How a Nanobody Meets the Helical Face of RelE

The target is the toxin RelE from Bacillales, possibly one domain of it: MSKQKYESEFHPKFFDTLDDATDHMTEEEFSMFYELFEHERKILEKNPYNNSRECKYGILREKGFRTMTFHSKLPKNGTGDMRIIFEVNEETKIVFYFAVGKRINERPRPADDIYSKAENMLKESQWNNN
The binder is a nanobody, which starts as: QVQLVESGGGSVQAGGSLRLSCAASGQISSILTVGWFRQAPGKEREGVAALLINFNFTYYADSVKGRFTVSLDNAKNTVYLQMNSLKPEDTALYYCAAGDIFASRRLDEEKYKYWGQGTQVTVSA

Backbone model:
């Protein structure tokens, strides 16, 4: 049994973002995605810093979010198409999962891009104060 | 193939409590989400609560939030719905349902593959 150094917590809308990213998948595609996603989550919870980076821009950077890249399917080709956006609380040893989704590297950045979705989630929380 | 059996329904006065059980059997390793639904006479069936098993993450309808709690007993393959501070409006046939995670727009019944037969809850004023 491997030692898990961090516990997981999830933003209330995290699984909404997961559903949005996987809604198009067949059962077989989802099964493969789920294995890849869980593998990456276990890696994060052992060491959330090694395979992730700080978000570089905007409100996600200002709030101290990190991002990790992974592939939604096998075989792995090029840069992974998915991102997990999260933060780490070192006092409690919690990885807080904020959002997950597909990176759409287009200009201007589309609303469906995961960073756009995550930014909107932050703005909604501030506006609604919930 | 998954079979779900609800139990624990009954009659109670307003302000009372009941605990419903959903026992799962069969090929349950494929189940990622368990949902509770209810249907009052003359109304459409509505989602009450959902549990994402592998994440121990729960959702509640606004009408039951703070009063109802979902829990899981892995040893018994049973999900519970603890219903407190019951109101006459909670009177309904309660169903347990199971599905996968992307079908779990959590309280969206059309995405749940397996259903129990229901257990009646009646709350008198």
């Amino acid at each position: 049994m491997s030692k898990q150094k961090y516990e997981s917590e999830f933003h209330p809308k995290f699984f909404d973002t997961l559903d949005d990213a996987t809604d198009h998948m067949t059962e077989e595609e989802f099964s493969m995605f789920y294995e890849l996603f869980e593998h990456e989550r276990k890696i994060l919870e052992k060491n959330p810093y090694n395979n992730s980076r700080e978000c570089k821009y905007g409100i996600l950077r200002e709030k101290g979010f990190r991002t990790m890249t992974f592939h939604s399917k096998l075989p792995k080709n090029g840069t992974g198409d998915m991102r997990i956006i999260f933060e780490v609380n070192e006092e409690t040893k919690i990885v807080f999962y904020f959002a997950v989704g597909k990176r759409i590297n287009e200009r201007p950045r589309p609303a469906d891009d995961i960073y756009s979705k995550a930014e909107n989630m932050l703005k909604e929380s501030q506006w609604n104060n919930n | 193939q998954v079979q779900l059996v609800e139990s624990g329904g009954g009659s109670v006065q307003a302000g009372g409590s009941l605990r419903l059980s959903c026992a799962a059997s069969g090929q349950i390793s494929s189940i990622l989400t368990v949902g509770w639904f209810r249907q009052a006479p003359g109304k459409e069936r509505e989602g009450v609560a959902a549990l994402l098993i592998n994440f121990n993450f729960t959702y509640y309808a606004d009408s039951v939030k703070g009063r109802f709690t979902v829990s899981l007993d892995n040893a018994k393959n049973t999900v519970y719905l603890q219903m407190n501070s019951l109101k006459p409006e909670d009177t309904a046939l309660y169903y347990c349902a199971a599905g996968d995670i992307f079908a779990s727009r959590r309280l969206d019944e059309e995405k749940y593959k397996y259903w129990g037969q229901g257990t009646q809850v009646t709350v008198s004023a």

Residues are numbered in sequence along each chain. The site on the target is mostly helical. Aromatic side chains (F10, F15, F30, Y34, F37) give it a greasy surface, with acids (D16, D19, D23, E27, E38) around them and the bases K13 and R41 nearby. In the starting model, the binder's CDR2 lays F55 and F57 on the greasy part, L32 of CDR1 rests on Y34, and CDR3 brings F102 to F30 and arginines to the acids. All structures and binding outcomes here are computed predictions; nothing has been measured.

What happens if two binder residues change together, F55Y in CDR2 and I101R in CDR3? F55 lies against the target's F10, F15, Y34, F37, E38 and R41, while I101 has no lasting contact. The pair ranks better than the start and becomes the best design so far. Y55 keeps much of the packing and adds hydrogen bonds to Y34 and E38; R101 packs on F30 and hydrogen-bonds to the backbone of T22, M25 and T26. New polar contacts probably help, but the pair doesn't show which change matters more.

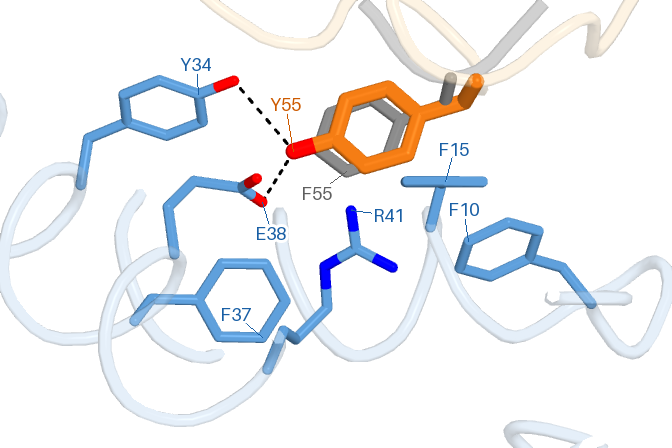
Close-up of F55Y, with the old side chain gray, the new one orange and the target's F10, F15, Y34, F37, E38 and R41 blue. These views use one predicted model apiece and draw its polar contacts as dashes; the discussion ignores those that don't recur across predictions.

Does the small polar residue S104 in CDR3 earn its place? The next trial makes the change S104A, where the serine hydrogen-bonds to the target's D16 and D19. The result is about level, so the best design so far keeps S104. A104 has no lasting contact, which suggests that these hydrogen bonds add little to predicted binding.

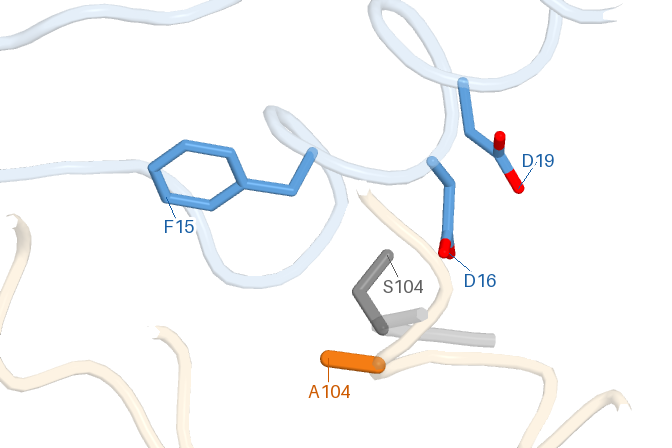
Close-up of S104A near the target's F15, D16 and D19.

How much rests on the side chain at 101? The change is R101G, which removes the arginine's packing on F30 and its hydrogen bonds to the backbone of T22, M25 and T26. This variant ranks worse, and R101 stays. G101 touches nothing steadily, so the likely reason is simply the lost contacts.

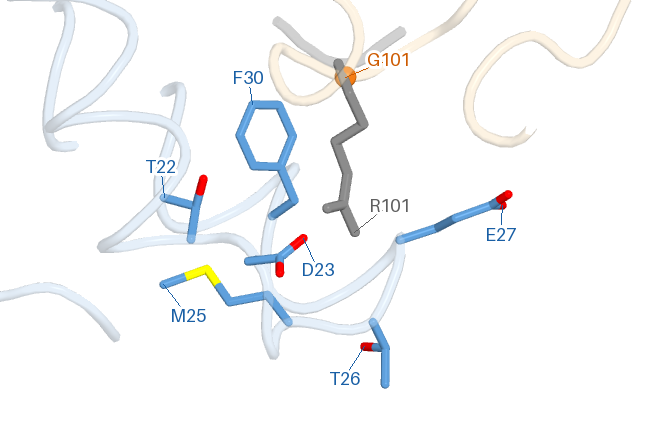
Close-up of R101G near the target's T22, D23, M25, T26, E27 and F30.

Can CDR2 do with less aromatic and polar character? This trial joins Y55I to Y59F. Y55 packs on F10, F15, E38 and R41 and hydrogen-bonds to Y34 and E38; Y59 only grazes P12, F15 and D16. A large predicted loss follows, and neither change is kept. I55 still meets F10, F15 and R41 but has no hydrogen bonds, F59 packs on F15, and the neighboring F57 lets go of P12. The missing polar contacts at 55 may be to blame, though the pair can't settle it.

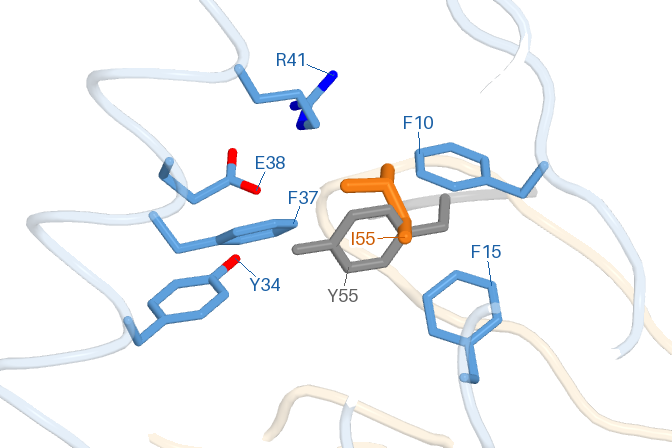
Close-up of Y55I near the target's F10, F15, Y34, F37, E38 and R41.

What do L32V in CDR1 and N54F in CDR2 do together? L32 packs on the target's F30 and Y34, while N54 only brushes Y34. The double variant is predicted to bind worse, so the best design so far is unchanged. V32 loses its steady contacts, and F54 brushes Y34 much as N54 did. The shorter side chain at 32 is the likelier cause, but the two changes are not separated here.

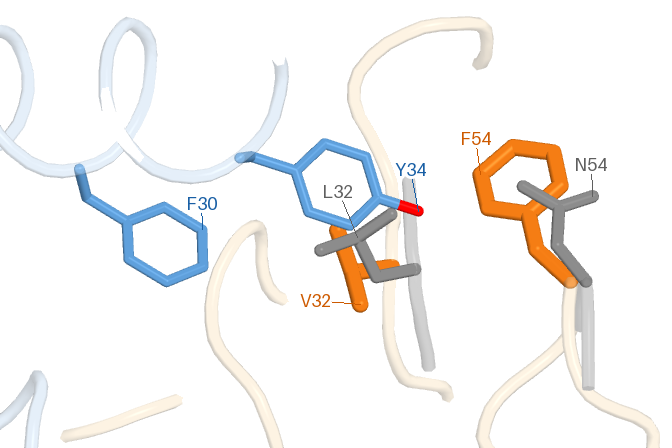
Close-up of L32V and N54F near the target's F30 and Y34.

What does Y55I do alone, with Y59 left in place? The tyrosine's contacts are those described before: packing on F10, F15, E38 and R41, and hydrogen bonds to Y34 and E38. The single change ranks far worse and is dropped. I55 keeps only F10 and F15, and F57 again loses P12. So this change is enough for a large predicted loss by itself, probably because isoleucine is greasy but can neither stack as an aromatic nor hydrogen-bond.

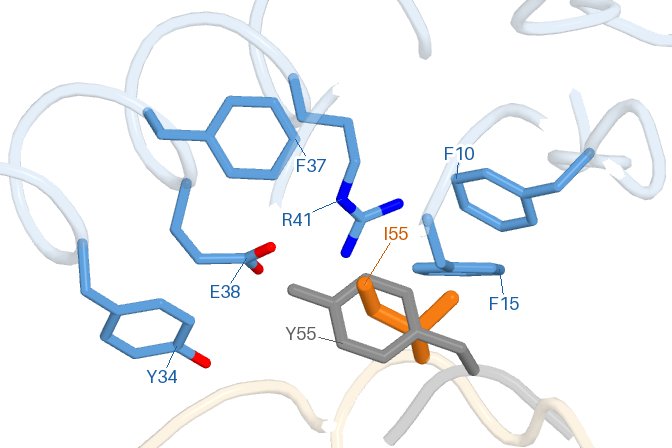
Close-up of Y55I as a single change, near the target's F10, F15, Y34, F37, E38 and R41.

Would a charge be tolerated at 32? The change is L32E, at the spot where leucine packs on F30 and Y34. It is expected to hurt binding badly, and L32 remains. The model gives no pose firm enough to read contacts from. A negative charge facing two aromatic rings is a plausible reason.

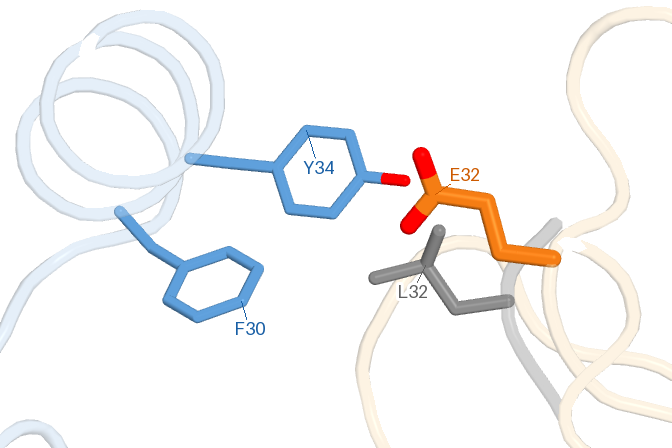
Close-up of L32E near the target's F30 and Y34.

What does one added hydroxyl do at 102? In F102Y, the CDR3 phenylalanine that packs on F15, L18, F30 and Y34 becomes tyrosine. The variant ranks worse, and F102 stays. Y102 still packs on F15, L18 and Y34 and gains a hydrogen bond to Y34, but it loses F30. A polar group in greasy surroundings may cost more than the new bond returns.

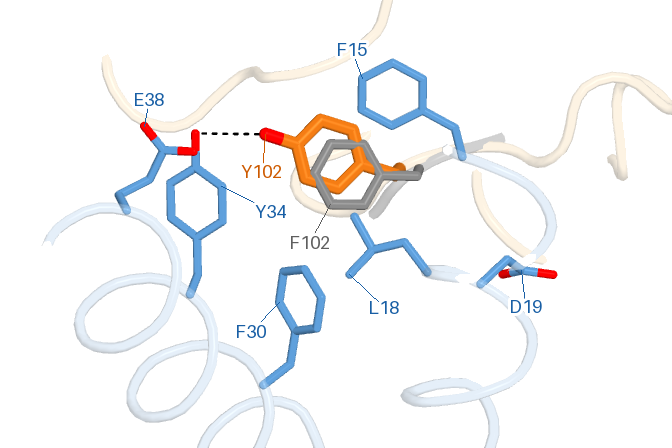
Close-up of F102Y near the target's F15, L18, D19, F30, Y34 and E38.

What if a charge in CDR3 is reversed? D108 has no lasting contact with the target, and the change is D108R. A gain is predicted, and R108 joins the best design so far. It forms salt bridges with the target's D19 and D23, a natural match of positive to negative. Nearby, Y59 now packs on F15 and S104 on D19, while R105 comes close to the like-charged K13 and Y55 gives up its hydrogen bond to Y34.

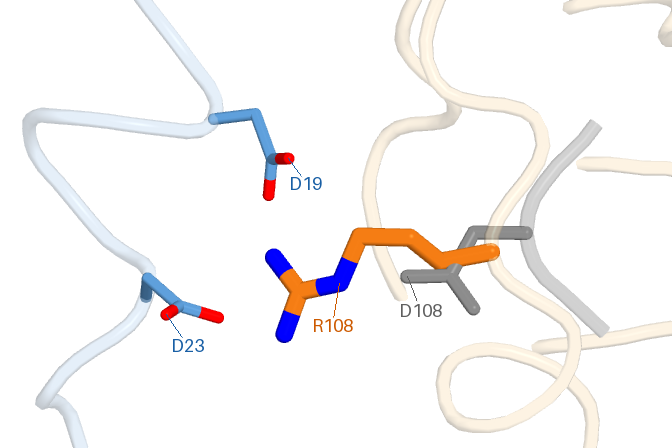
Close-up of D108R near the target's D19 and D23.

Does a slightly bigger greasy side chain matter at 103? A103 in CDR3 only grazes the target's F15, and the change is A103V. This design ranks better and becomes the best design so far. V103 grazes D19 as well as F15, which is too slight a difference to explain the gain.

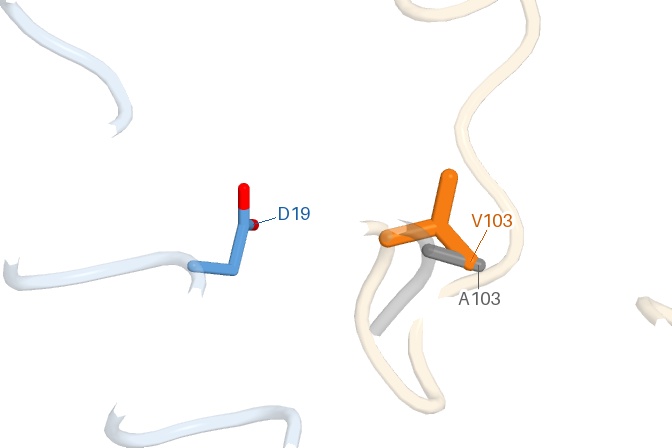
Close-up of A103V near the target's D19.

What happens when Y55D is combined with F102Y? Y55 now packs on F10, F15, F37, E38 and R41 and hydrogen-bonds to E38; F102 packs on L18, F30, Y34 and F37. The double variant is predicted to bind far worse, and both old residues stay. No pose is reliable enough to show new contacts. An acid at 55 would sit near the target's E38, and like charges repel, but the share of each change is unknown.

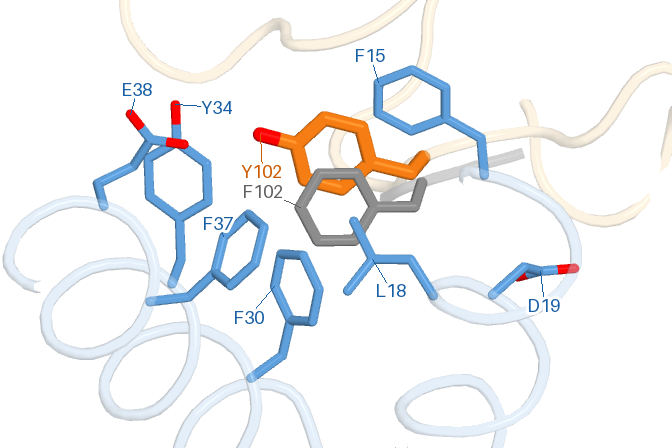
Close-up of F102Y, with the variant laid onto the earlier design's pose, near the target's F15, L18, D19, F30, Y34, F37 and E38.

Are lysine and arginine interchangeable at 111? K111 in CDR3 makes salt bridges with D19 and D23, and the change is K111R. The variant ranks worse, so the lysine is kept. R111 makes the same two salt bridges, and the contacts give no reason for the loss.

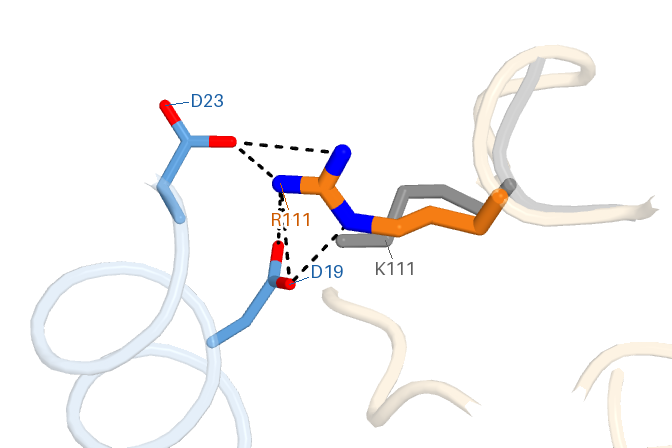
Close-up of K111R near the target's D19 and D23.

What follows from F57Y together with F102S? F57 packs on F10, P12 and F15, and F102 on L18, F30, Y34 and F37. Together they bring a large predicted loss, and the best design so far stands. Y57 keeps only F15, and S102 has no steady contact. Y55 regains a hydrogen bond to Y34, but Y59 loses its hydrogen bonds to D16 and to the backbone of P12 and D16. Swapping a large aromatic for a small polar residue at 102 likely contributes, though the trial does not isolate it.

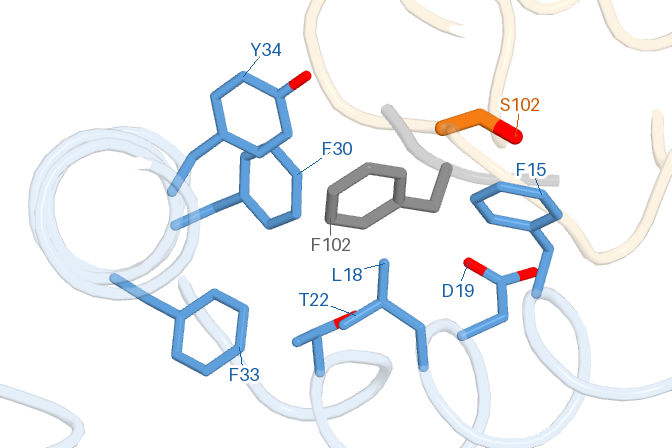
Close-up of F102S near the target's F15, L18, D19, T22, F30, F33 and Y34.

Could a greasy residue replace the arginine at 101? R101 packs on F30 and hydrogen-bonds to the backbone of M25 and T26; the change is R101I. It ranks far worse, and R101 stays. I101 does pack on E27 and F30, and Y55 and F102 pick up contacts with Y34 and F15. But the bonds from 101 are gone, L32 leaves F30, and Y59 loses its bonds to the backbone of P12 and D16. Isoleucine's lack of polar groups is the likely weakness.

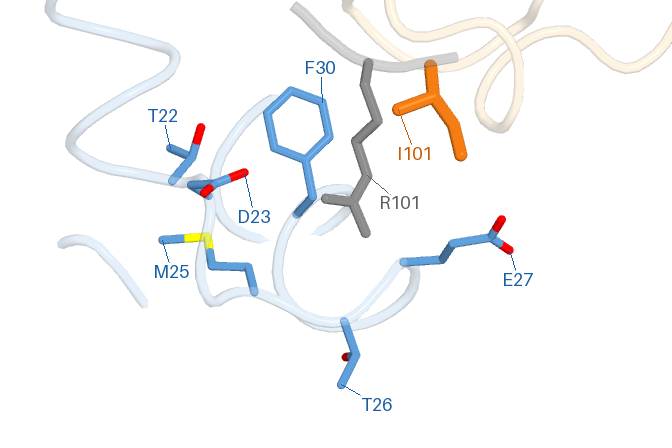
Close-up of R101I near the target's T22, D23, M25, T26, E27 and F30.

How does the interface take L32G with Y55F? L32 packs on F30 and Y34; Y55 packs on F10, F15, F37, E38 and R41 and hydrogen-bonds to E38. The pair is expected to hurt binding badly and is not carried forward. G32 touches nothing steadily. F55 keeps all the packing and adds Y34 but loses the hydrogen bond, and Y59 loses its bonds to P12 and D16. The missing side chain at 32 is a likely factor, but the cost of Y55F alone stays open.

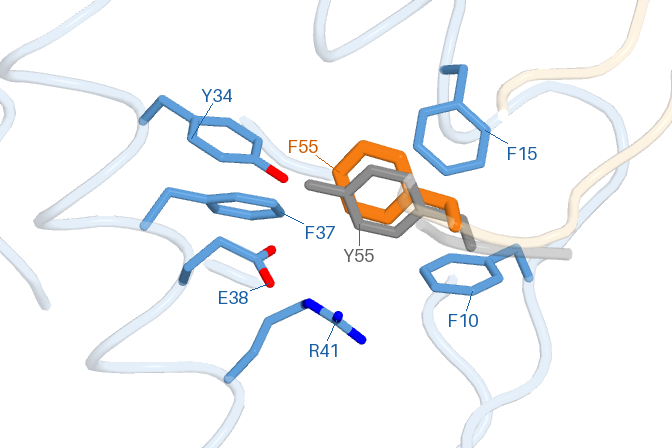
Close-up of Y55F near the target's F10, F15, Y34, F37, E38 and R41.

What of two milder swaps, L32M and R108K? L32 packs on F30 and Y34, and R108 holds salt bridges with D19 and D23. The double variant ranks worse, leaving the best design so far as it was. M32 packs on the same two residues, whereas K108 has no steady contact. That points toward the lost salt bridges, without proving it.

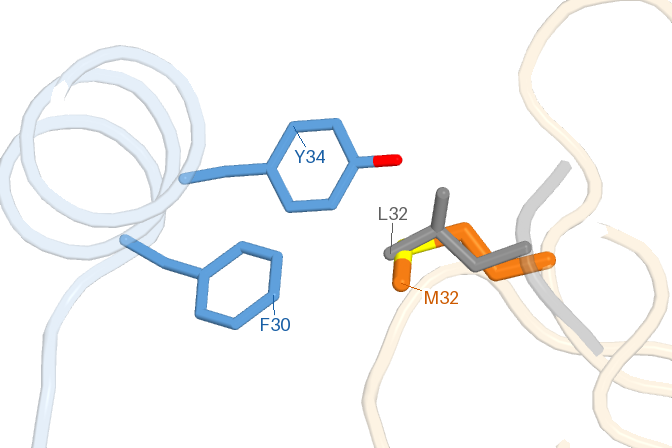
Close-up of L32M near the target's F30 and Y34.

Does R105 need to be an arginine? This CDR3 residue packs on K13 and D16, makes a salt bridge with D16 and a hydrogen bond to it through its own backbone, and lies close to the like charge of K13. The change is R105K. No real difference is predicted, and R105 is retained. K105 keeps the backbone bond and the packing on D16 but not the salt bridge, and Y59 loses its bond to the backbone of P12. Perhaps the backbone bond, which needs no particular side chain, does much of the work.

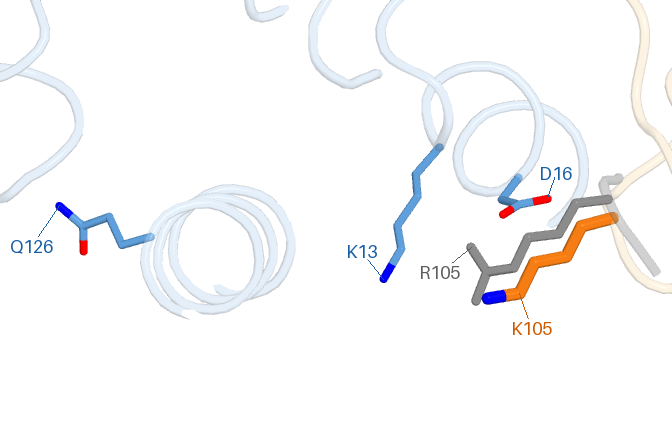
Close-up of R105K near the target's K13, D16 and Q126.

The best design overall carries F55Y, I101R, A103V and D108R, and it ranks far better than the start: QVQLVESGGGSVQAGGSLRLSCAASGQISSILTVGWFRQAPGKEREGVAALLINYNFTYYADSVKGRFTVSLDNAKNTVYLQMNSLKPEDTALYYCAAGDRFVSRRLREEKYKYWGQGTQVTVSA

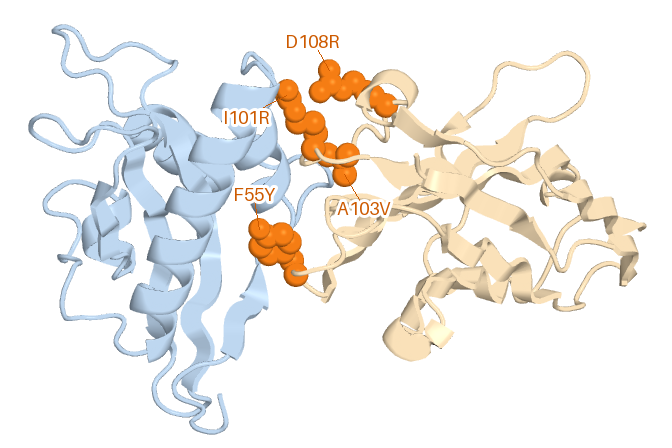
The whole final complex, with the target pale blue, the binder pale orange and the side chains that differ from the start shown as orange spheres.

What, then, does this target want from a binder? The predictions favor a greasy, aromatic center with positive charge around it. At 55, tyrosine serves well and isoleucine does not; whether phenylalanine would do is unresolved, since it was never compared alone. At 102, phenylalanine is preferred to tyrosine. At 32, leucine suits F30 and Y34, and an acid should be avoided; shorter side chains look poor, but were tried only alongside other changes.

At 101, arginine is favored over both glycine and isoleucine, which fits its mix of packing and hydrogen bonds to the target's backbone. At 108, arginine is favored over aspartate, facing D19 and D23; lysine looks weaker there, but was tested only in a pair. Lysine is the better choice at 111 and valine at 103, for reasons the contacts don't show. Positions 104 and 105 are more forgiving: alanine and lysine, respectively, do about as well there. F57 and Y59 also touch the target in the final model, but their own worth was never tested separately. The main things to avoid are a negative charge against the aromatic patch and the loss of side chains that fill it.